Mutating an antibody against CutA

The target is the divalent-cation tolerance protein CutA, from the Terrabacteria group.

Target sequence: MGHLQVIVSIDSREGAERIARALVEARLVACFQVLGPMRSIYRWKGEIEQADEWLCLAKTTTERFDELRERLVVLHPYDNPEIIATPIVAGHADYLQWITTETAPTVRS

Starting antibody Fv, with heavy (HC) and light (LC) chains each numbered sequentially: VH: QVQLVESGGGVVQPGRSLRLSCAASGFVVELQNIHWVRQTPDRGLEWVAIIEAEEGKKFYADSVKGRFTISRDNYKNTLYLQMNSLRAEDTAVYFCARERRFGPHWTGIAYWGQGTLVTVSS VL: DIQMTQSPSTLSASVGDRVTITCRASQSISNELAWYQQKPGKAPKLLIYKASFLQTGVPSRFSGSGSGTEFTLTISGLQPDDFVTYYCLQDYNLFTFGQGTKVEIK

Predicted complex (target, then binder):
């Protein structure tokens, strides 16, 4: 059972919190942490641009990631959102088990 | 996948009212800038109205201001165009259309429905 | 109120030609102009936004240029599917489409 930290960014705190609630309720993430504001600096069409955004960190499993990503694409206001995952290579065992437990589907069809 | 499906078009007499609907799927309407755009063979494309993301500020073309109202129902994920005091020149195909967001950048009106025909005739 | 004047209204050309369509704004709109393609019976398709940026999935034979009051869409090496209608749209202050340009086969 692999555990993932998923990184998402968005330009609205209210939007980030709406996404967080929906994903936790759907058991696609165990938590969805909203940090910010942050200043994003990036290259866009040959120019250096900036925007204020909120950084979101979610905890989930490799088994849930594809469904999480599909749901995020619907919920996220960007047409090309940052949705990237990094493996959690080690952690406190009870915390890792909690991620697994809270992302287990409760009903399957 | 992003879809917009307009409905509610039809034939009506001048002075009457009609409400168009735009059912959206694949995105949350509250988070997007969404427009009504209409088209006739002789006048081409004409922008009608916008409702902006989040706070939902509304803006209208001068030709419809005071007669048309754009709105949304975030629970049903649907937009509306209430058209009052209809005139013959309002005869057109009405499109619902959504702006694209690439990261924090709005990059133009990129997603369109197939349109619904409104005919205003006596 | 910003008026957009698009020219020509109709353009005759052959497959392989380079053509240019022009839009003029009644006041400066910076780079806030988009170009659309529309095939008969279909919704408009976004080609270019912010005067010069190619929308994802649009062939590189389409290019846009200009700023301020004068803007051009250039199609290099016309293909059979390009003989359709094109519109500009300003989005600097509210939204105004140009009148359209129909590109016809010579």
């Amino acid at each position: 059972m692999g555990h993932l930290q998923v990184i998402v960014s968005i330009d609205s705190r209210e939007g980030a919190e709406r996404i967080a609630r929906a994903l936790v309720e759907a058991r696609l993430v165990a938590c969805f942490q909203v940090l910010g504001p942050m200043r994003s600096i990036y290259r866009w069409k040959g120019e250096i641009e900036q925007a204020d955004e909120w950084l979101c960190l979610a905890k989930t499993t490799t088994e849930r990631f594809d469904e999480l990503r599909e749901r995020l694409v619907v919920l996220h206001p960007y047409d090309n959102p940052e949705i990237i995952a990094t493996p959690i290579v080690a952690g406190h065992a009870d915390y890792l088990q909690w991620i697994t437990t809270e992302t287990a589907p409760t009903v399957r069809s | 996948q992003v879809q917009l499906v307009e409905s509610g078009g039809g034939v009506v007499q001048p002075g009457r009212s009609l409400r168009l609907s735009c059912a959206a799927s694949g995105f949350v309407v509250e988070l997007q800038n969404i427009h009504w755009v209409r088209q006739t063979p002789d006048r081409g494309l004409e922008w009608v109205a916008i409702i902006e993301a989040e706070e939902g500020k509304k803006f209208y073309a001068d030709s419809v201001k005071g007669r048309f109202t754009i709105s949304r129902d975030n629970y049903k994920n649907t937009l509306y165009l209430q058209m009052n005091s209809l005139r013959a020149e309002d005869t057109a195909v009405y499109f619902c259309a959504r702006e694209r967001r690439f990261g924090p950048h709005w990059t133009g009106i990129a997603y369109w429905g197939q349109g619904t025909l409104v005919t205003v005739s006596s | 109120d910003i008026q957009m004047t698009q020219s020509p209204s109709t353009l005759s050309a052959s497959v392989g030609d380079r053509v240019t369509i022009t839009c003029r704004a009644s006041q400066s709109i910076s780079n806030e102009l988009a170009w659309y393609q529309q095939k008969p019976g279909k919704a408009p398709k976004l080609l270019i936004y912010k005067a010069s940026f190619l929308q994802t999935g649009v062939p590189s034979r389409f290019s846009g240029s200009g700023s301020g009051t004068e803007f051009t869409l250039t199609i290099s090496g016309l293909q059979p599917d390009d003989f359709v209608t094109y519109y500009c749209l300003q989005d600097y202050n509210l939204f105004t489409f140009g009148q359209g340009t129909k590109v016809e086969i010579k």

Every structure and outcome here comes from a computer prediction, with nothing measured in a lab.

What happens on changing HC phenylalanine 27 to aspartate, HC glutamate 30 to lysine and LC tyrosine 49 to proline? The originals respectively graze target Val74, form a salt bridge with target Arg18 and contact target Trp44 and Lys45. Predicted binding is greatly reduced, so the starting antibody remains the working design. The mutant cannot be placed reliably, though charge repulsion and a proline-strained framework are plausible causes.

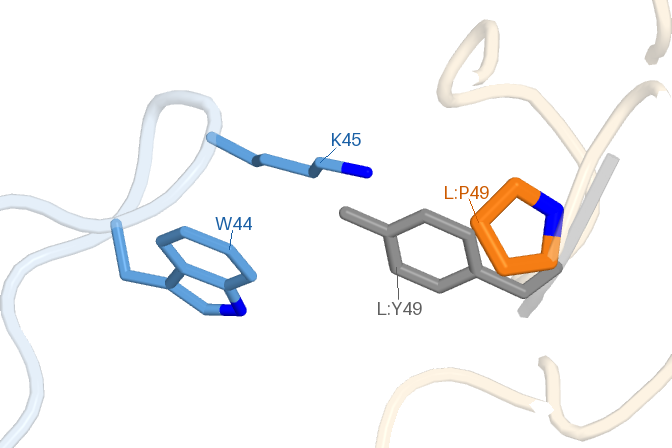
LC tyrosine 49 to proline beside target Trp44 and Lys45, with the old side chain gray, the new one orange and target residues blue. These views use one predicted model apiece and draw its polar contacts as dashes; some don't hold up in repeat predictions, and the text doesn't count them.

What about HC glycine 103 to arginine with LC tyrosine 49 to phenylalanine? The glycine grazes target Tyr78, while the tyrosine rests on target Trp44 and hydrogen-bonds to Lys45. Predicted binding improves, and this becomes the working design. HC Arg103 lies against target Tyr42 and Tyr78 and forms a salt bridge with Glu53, while LC Phe49 keeps contact with target Lys45. The arginine's reach probably helps, although neither mutation is tested alone.

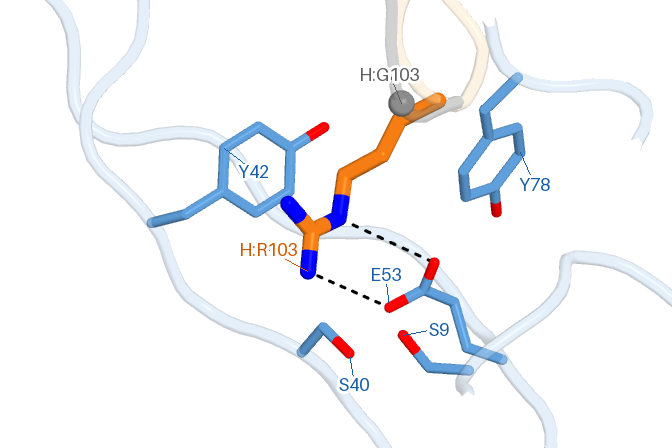
HC glycine 103 to arginine, with target Ser40, Tyr42, Glu53 and Tyr78.

How do HC glutamine 32 to asparagine and HC histidine 105 to asparagine fare? The glutamine hydrogen-bonds to the backbone of target Pro77; the histidine bonds to target Tyr42 and nestles among Tyr42, Trp44 and Glu49. The mutant is a far poorer predicted binder. HC Asn32 loses the backbone bond, probably because it is shorter. HC Asn105 bonds to target Tyr42 and Glu49, but may fill this aromatic site less well.

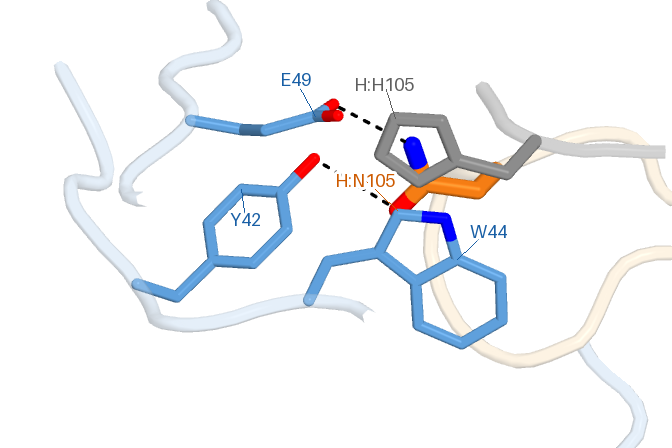
HC histidine 105 to asparagine, with target Tyr42, Trp44 and Glu49.

What if the HC changes are leucine 31 to valine, arginine 98 to histidine and histidine 105 to aspartate? These residues meet target Pro77, Asp79 and the Tyr42, Trp44 and Glu49 patch, respectively. Predicted binding is reduced. The valine retains its contact, but HC His98 loses the salt bridge to target Asp79, and HC Asp105 sits near target Glu49, where like charges probably repel.

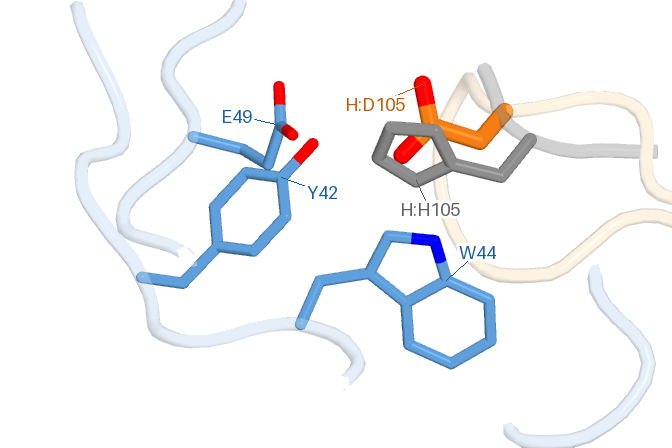
HC histidine 105 to aspartate, near target Tyr42, Trp44 and Glu49.

What comes of HC phenylalanine 102 to leucine and HC histidine 105 to methionine? Both rings lean on target Tyr42 and Trp44. Predicted binding falls sharply. Each replacement holds on to target Trp44 alone, suggesting that hydrophobic bulk is a poor substitute for flat rings and the histidine's hydrogen bond.

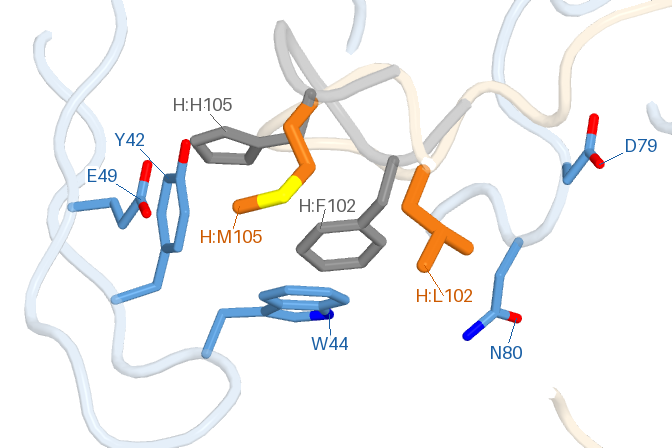
HC histidine 105 to methionine and phenylalanine 102 to leucine, with target Tyr42, Trp44, Glu49 and Asn80.

How about HC arginine 98 to lysine, glutamate 99 to tyrosine and arginine 101 to lysine? All three meet target Asp79, the glutamate only faintly, and HC Arg101 also pairs with target Asp11. This is a poorer predicted binder. Both lysines preserve their salt bridges, but one backbone hydrogen bond to target Asp79 disappears and HC Tyr99 finds no lasting partner. The contacts do not single out a cause.

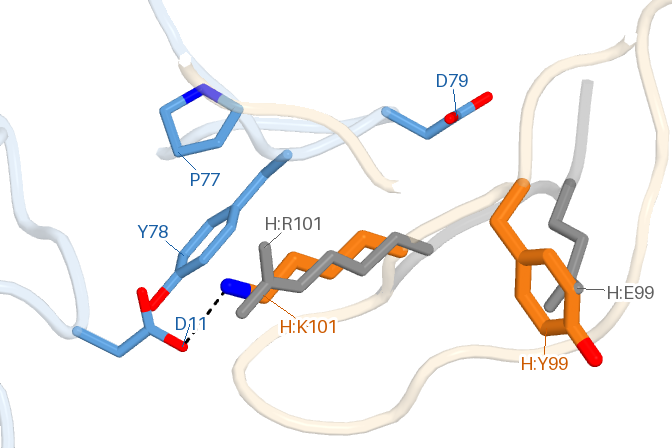
HC arginine 101 to lysine and glutamate 99 to tyrosine, with target Asp11, Tyr78 and Asp79.

What follows from HC arginine 101 to alanine, phenylalanine 102 to valine and histidine 105 to asparagine? The arginine engages target Asp11 and Asp79, and the rings cover target Tyr42 and Trp44. Predicted binding is much reduced. No dependable complex emerges, perhaps because a salt bridge and aromatic packing are removed together.

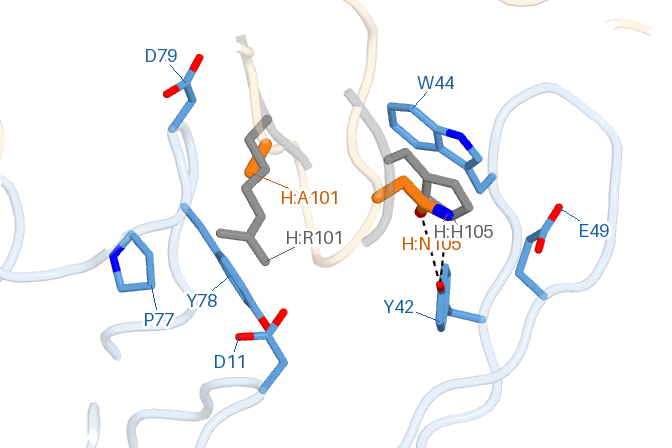
HC arginine 101 to alanine and histidine 105 to asparagine, with target Asp11, Tyr42, Trp44 and Asp79.

What do HC leucine 31 to isoleucine and LC phenylalanine 49 to alanine do? The leucine touches target Pro77 and the phenylalanine target Lys45. The pair reduces predicted binding. Isoleucine keeps the proline contact, but alanine no longer reaches the target. LC Lys50 now meets target Lys45, apparently without making up for the missing ring.

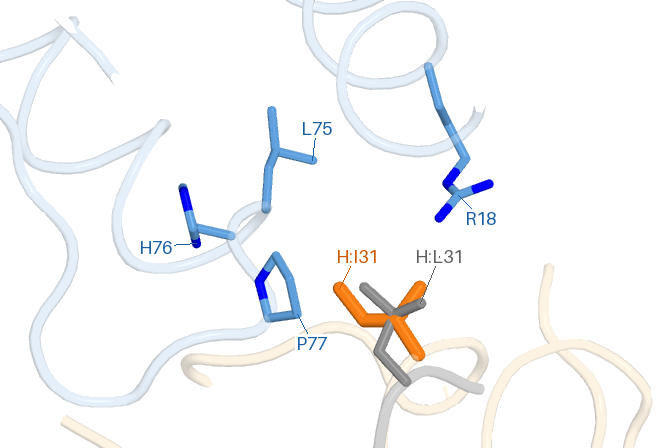
HC leucine 31 to isoleucine, with target Arg18, Leu75, His76 and Pro77.

What about HC leucine 31 to valine, arginine 101 to lysine and arginine 103 to glycine? The leucine touches target Pro77, and the arginines pair with target Asp11 and Glu53. The mutant is a better predicted binder and becomes the working design. HC Val31 adds contact with target Arg18, and HC Lys101 with target Tyr78. New salt bridges, from HC Glu54 to target Arg18 and HC Arg100 to target Asp79, may help offset the one lost at target Glu53.

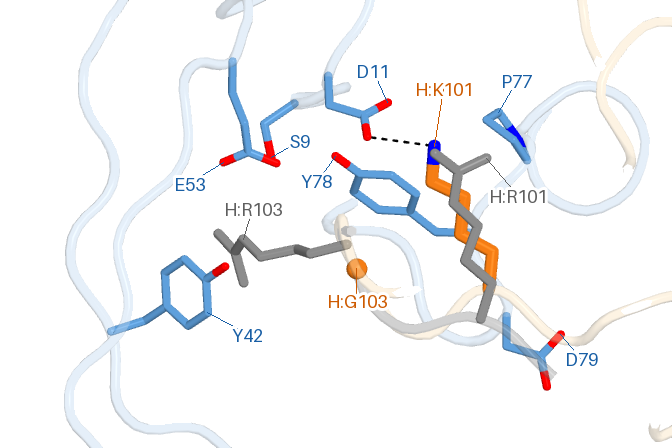
HC arginine 101 to lysine and arginine 103 to glycine, with target Asp11, Glu53, Tyr78 and Asp79.

How do HC lysine 101 to tryptophan, proline 104 to valine and histidine 105 to valine turn out? The lysine pairs with target Asp11, the proline sits against target Asp11, Tyr42 and Ala51, and the histidine bonds to target Tyr42. Predicted binding drops steeply. With no trustworthy placement, lost charge pairing and a reshaped loop are only guesses at the cause.

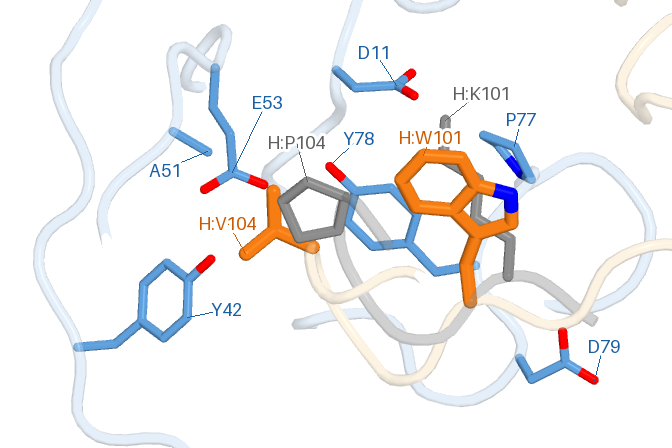
HC proline 104 to valine and lysine 101 to tryptophan, with target Asp11, Tyr42, Ala51 and Tyr78.

What is the effect of HC valine 31 to leucine, HC proline 104 to histidine and LC phenylalanine 53 to tyrosine? Their target partners include Pro77, Ala51 and Lys45, respectively. The result is a much poorer predicted binder. All three keep their contacts, and HC His104 adds a hydrogen bond to target Tyr42, though HC His105 stops packing against that ring. The contacts explain little; proline's rigidity may matter.

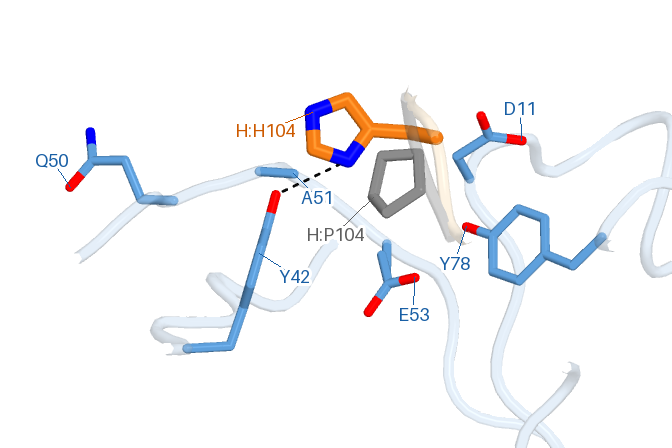
HC proline 104 to histidine, with target Asp11, Tyr42 and Ala51.

And HC phenylalanine 27 to isoleucine, glutamate 54 to asparagine and lysine 101 to tyrosine? The phenylalanine skims target Val74, while the others form salt bridges with target Arg18 and Asp11. Predicted binding is greatly reduced. HC Asn54 still hydrogen-bonds to target Arg18 and HC Tyr101 rests on target Tyr78, but both charge pairs are gone, which likely accounts for much of the loss.

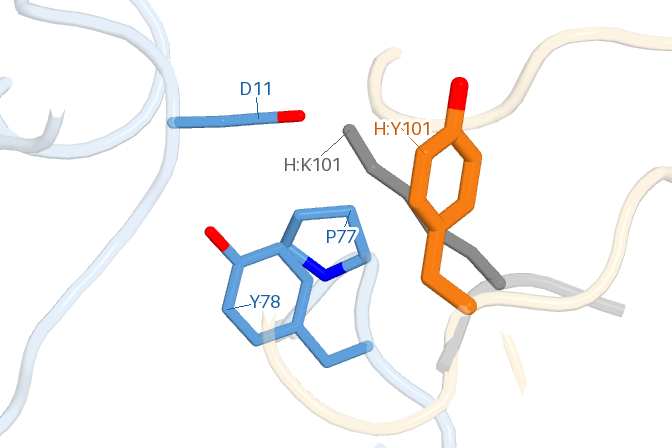
HC lysine 101 to tyrosine, with target Asp11, Pro77 and Tyr78.

What happens with HC glutamate 54 to aspartate and LC glutamine 55 to phenylalanine? The glutamate pairs with target Arg18; the glutamine has no regular target partner. Predicted binding is reduced. The salt bridge survives, yet HC Val31 loses target Pro77 and LC Phe49 loses target Lys45, suggesting a shift in how the antibody sits.

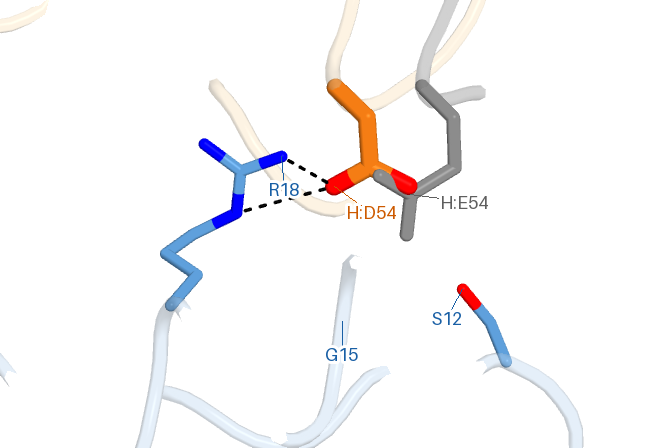
HC glutamate 54 to aspartate, with target Ser12, Gly15 and Arg18.

Where do HC arginine 100 to tyrosine and HC glycine 103 to arginine lead? The arginine has a salt bridge to target Asp79, and the glycine just reaches target Tyr78. Predicted binding is improved, and both mutations enter the working design. HC Tyr100 lies against target Asp79 without the charge pair. HC Arg103 regains target Tyr42, Tyr78 and Glu53 and hydrogen-bonds to Ser40, plausibly outweighing that loss, though the tyrosine may also contribute.

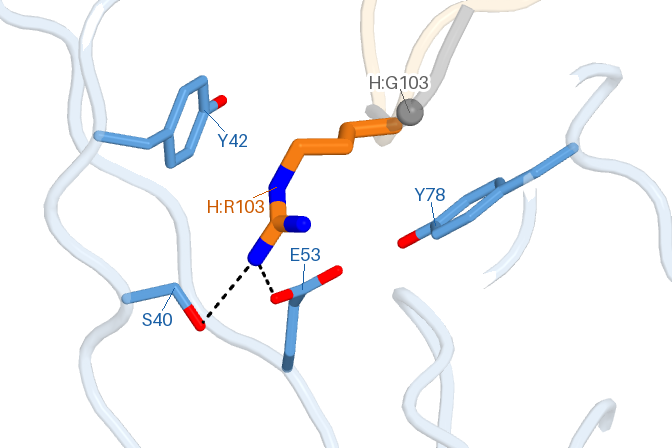
HC glycine 103 to arginine, among target Ser40, Tyr42, Glu53 and Tyr78.

What of HC phenylalanine 102 to tyrosine, histidine 105 to valine and tyrosine 111 to serine? The first two cover target Tyr42 and Trp44, and the third hydrogen-bonds to target Asp79. This mutant is a far poorer predicted binder. HC Tyr102 keeps both ring contacts, but the valine and serine disengage, probably being too short to reach.

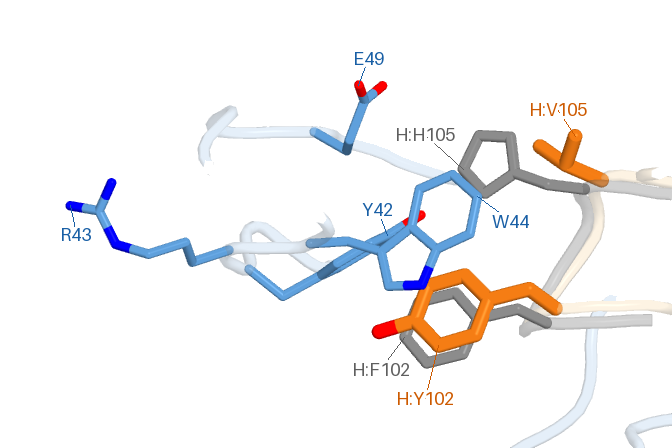
HC phenylalanine 102 to tyrosine and histidine 105 to valine, with target Tyr42, Trp44 and Glu49.

How do HC isoleucine 34 to leucine and LC phenylalanine 49 to tyrosine compare? Only the phenylalanine consistently touches the target, at Trp44 and Lys45. Predicted binding is essentially unchanged, and the working design stays as it is. The tyrosine makes the same contacts, so its hydroxyl seems to add little.

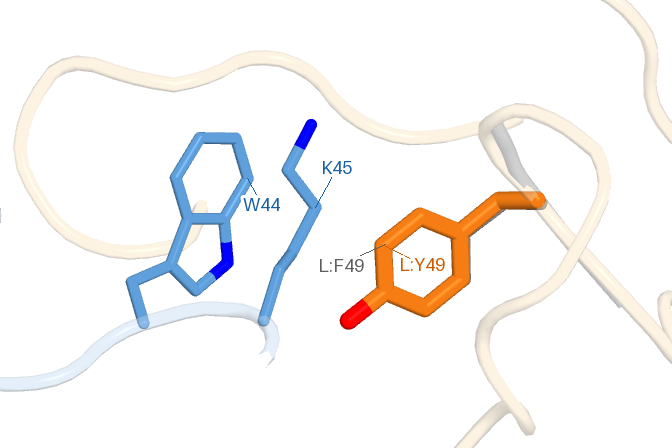
LC phenylalanine 49 to tyrosine, beside target Trp44 and Lys45.

What results from HC glycine 26 to asparagine, phenylalanine 27 to valine and tyrosine 100 to aspartate? The first two brush target Val74, and the tyrosine rests on target Asp79. There is a large reduction in predicted binding. HC Asp100 puts a negative charge beside target Asp79, a likely source of repulsion, and HC Gln32 loses its bond to target Pro77.

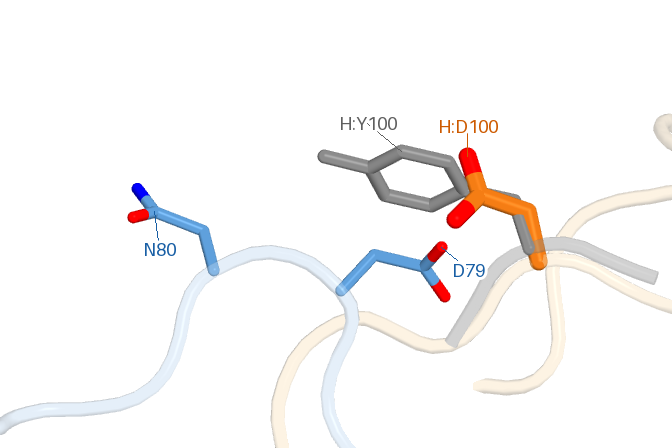
HC tyrosine 100 to aspartate, with target Asp79 and Asn80.

What about HC tyrosine 100 to lysine, HC histidine 105 to threonine and LC phenylalanine 53 to glutamate? In order, they contact target Asp79, the Tyr42 and Trp44 rings, and Lys45. Predicted binding is far lower. The lysine and glutamate stay in contact but form no salt bridges, despite their oppositely charged neighbors. HC Thr105 loses both target rings, which is probably costly.

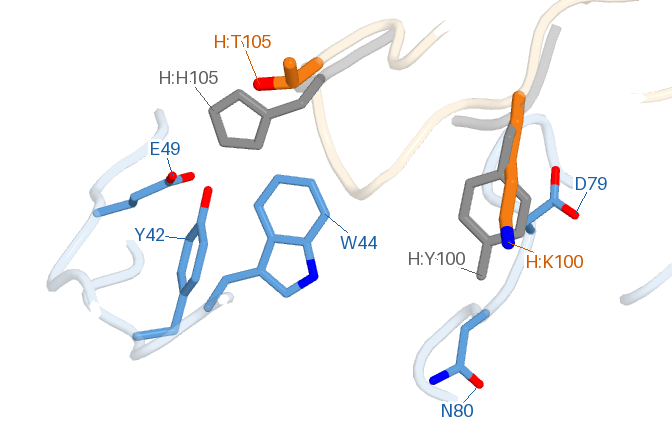
HC histidine 105 to threonine and tyrosine 100 to lysine, with target Tyr42, Trp44 and Asp79.

The best design overall carries HC leucine 31 to valine, arginine 100 to tyrosine, arginine 101 to lysine and glycine 103 to arginine, plus LC tyrosine 49 to phenylalanine. It is a far better predicted binder than the start, with a confidently modelled interface.

Final sequence: VH: QVQLVESGGGVVQPGRSLRLSCAASGFVVEVQNIHWVRQTPDRGLEWVAIIEAEEGKKFYADSVKGRFTISRDNYKNTLYLQMNSLRAEDTAVYFCAREYKFRPHWTGIAYWGQGTLVTVSS VL: DIQMTQSPSTLSASVGDRVTITCRASQSISNELAWYQQKPGKAPKLLIFKASFLQTGVPSRFSGSGSGTEFTLTISGLQPDDFVTYYCLQDYNLFTFGQGTKVEIK

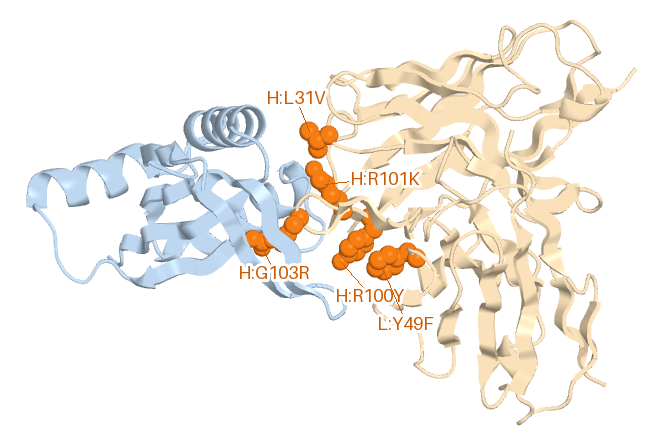
The final complex, with the target pale blue, the antibody pale orange and side chains that differ from the start as orange spheres.

Against CutA, the predictions favor a third heavy-chain binding loop that combines positive charges with rings. HC Arg98, Lys101 and Arg103 pair with target Asp79, Asp11 and Glu53, respectively, although one improved mutant does without HC Arg103. HC Phe102 and His105 cover target Tyr42 and Trp44, HC Pro104 sits on target Ala51, and HC Tyr100 and Tyr111 lie against target Asp79.

Around that loop, they favor small hydrophobic residues at HC 28 and 31 for target Val74, Leu75 and Pro77, a glutamine at HC 32 to reach the target backbone, glutamate at HC 54 for target Arg18, and aromatic rings at LC 49 and 53 beside target Lys45.

Because the mutations come in groups, individual effects remain inferences. Still, every mutant that replaces HC His105 or Pro104, or removes the positive charge at HC 101, is a poorer predicted binder. The predictions also argue against shrinking the contacting rings or placing acidic side chains next to target Glu49 or Asp79.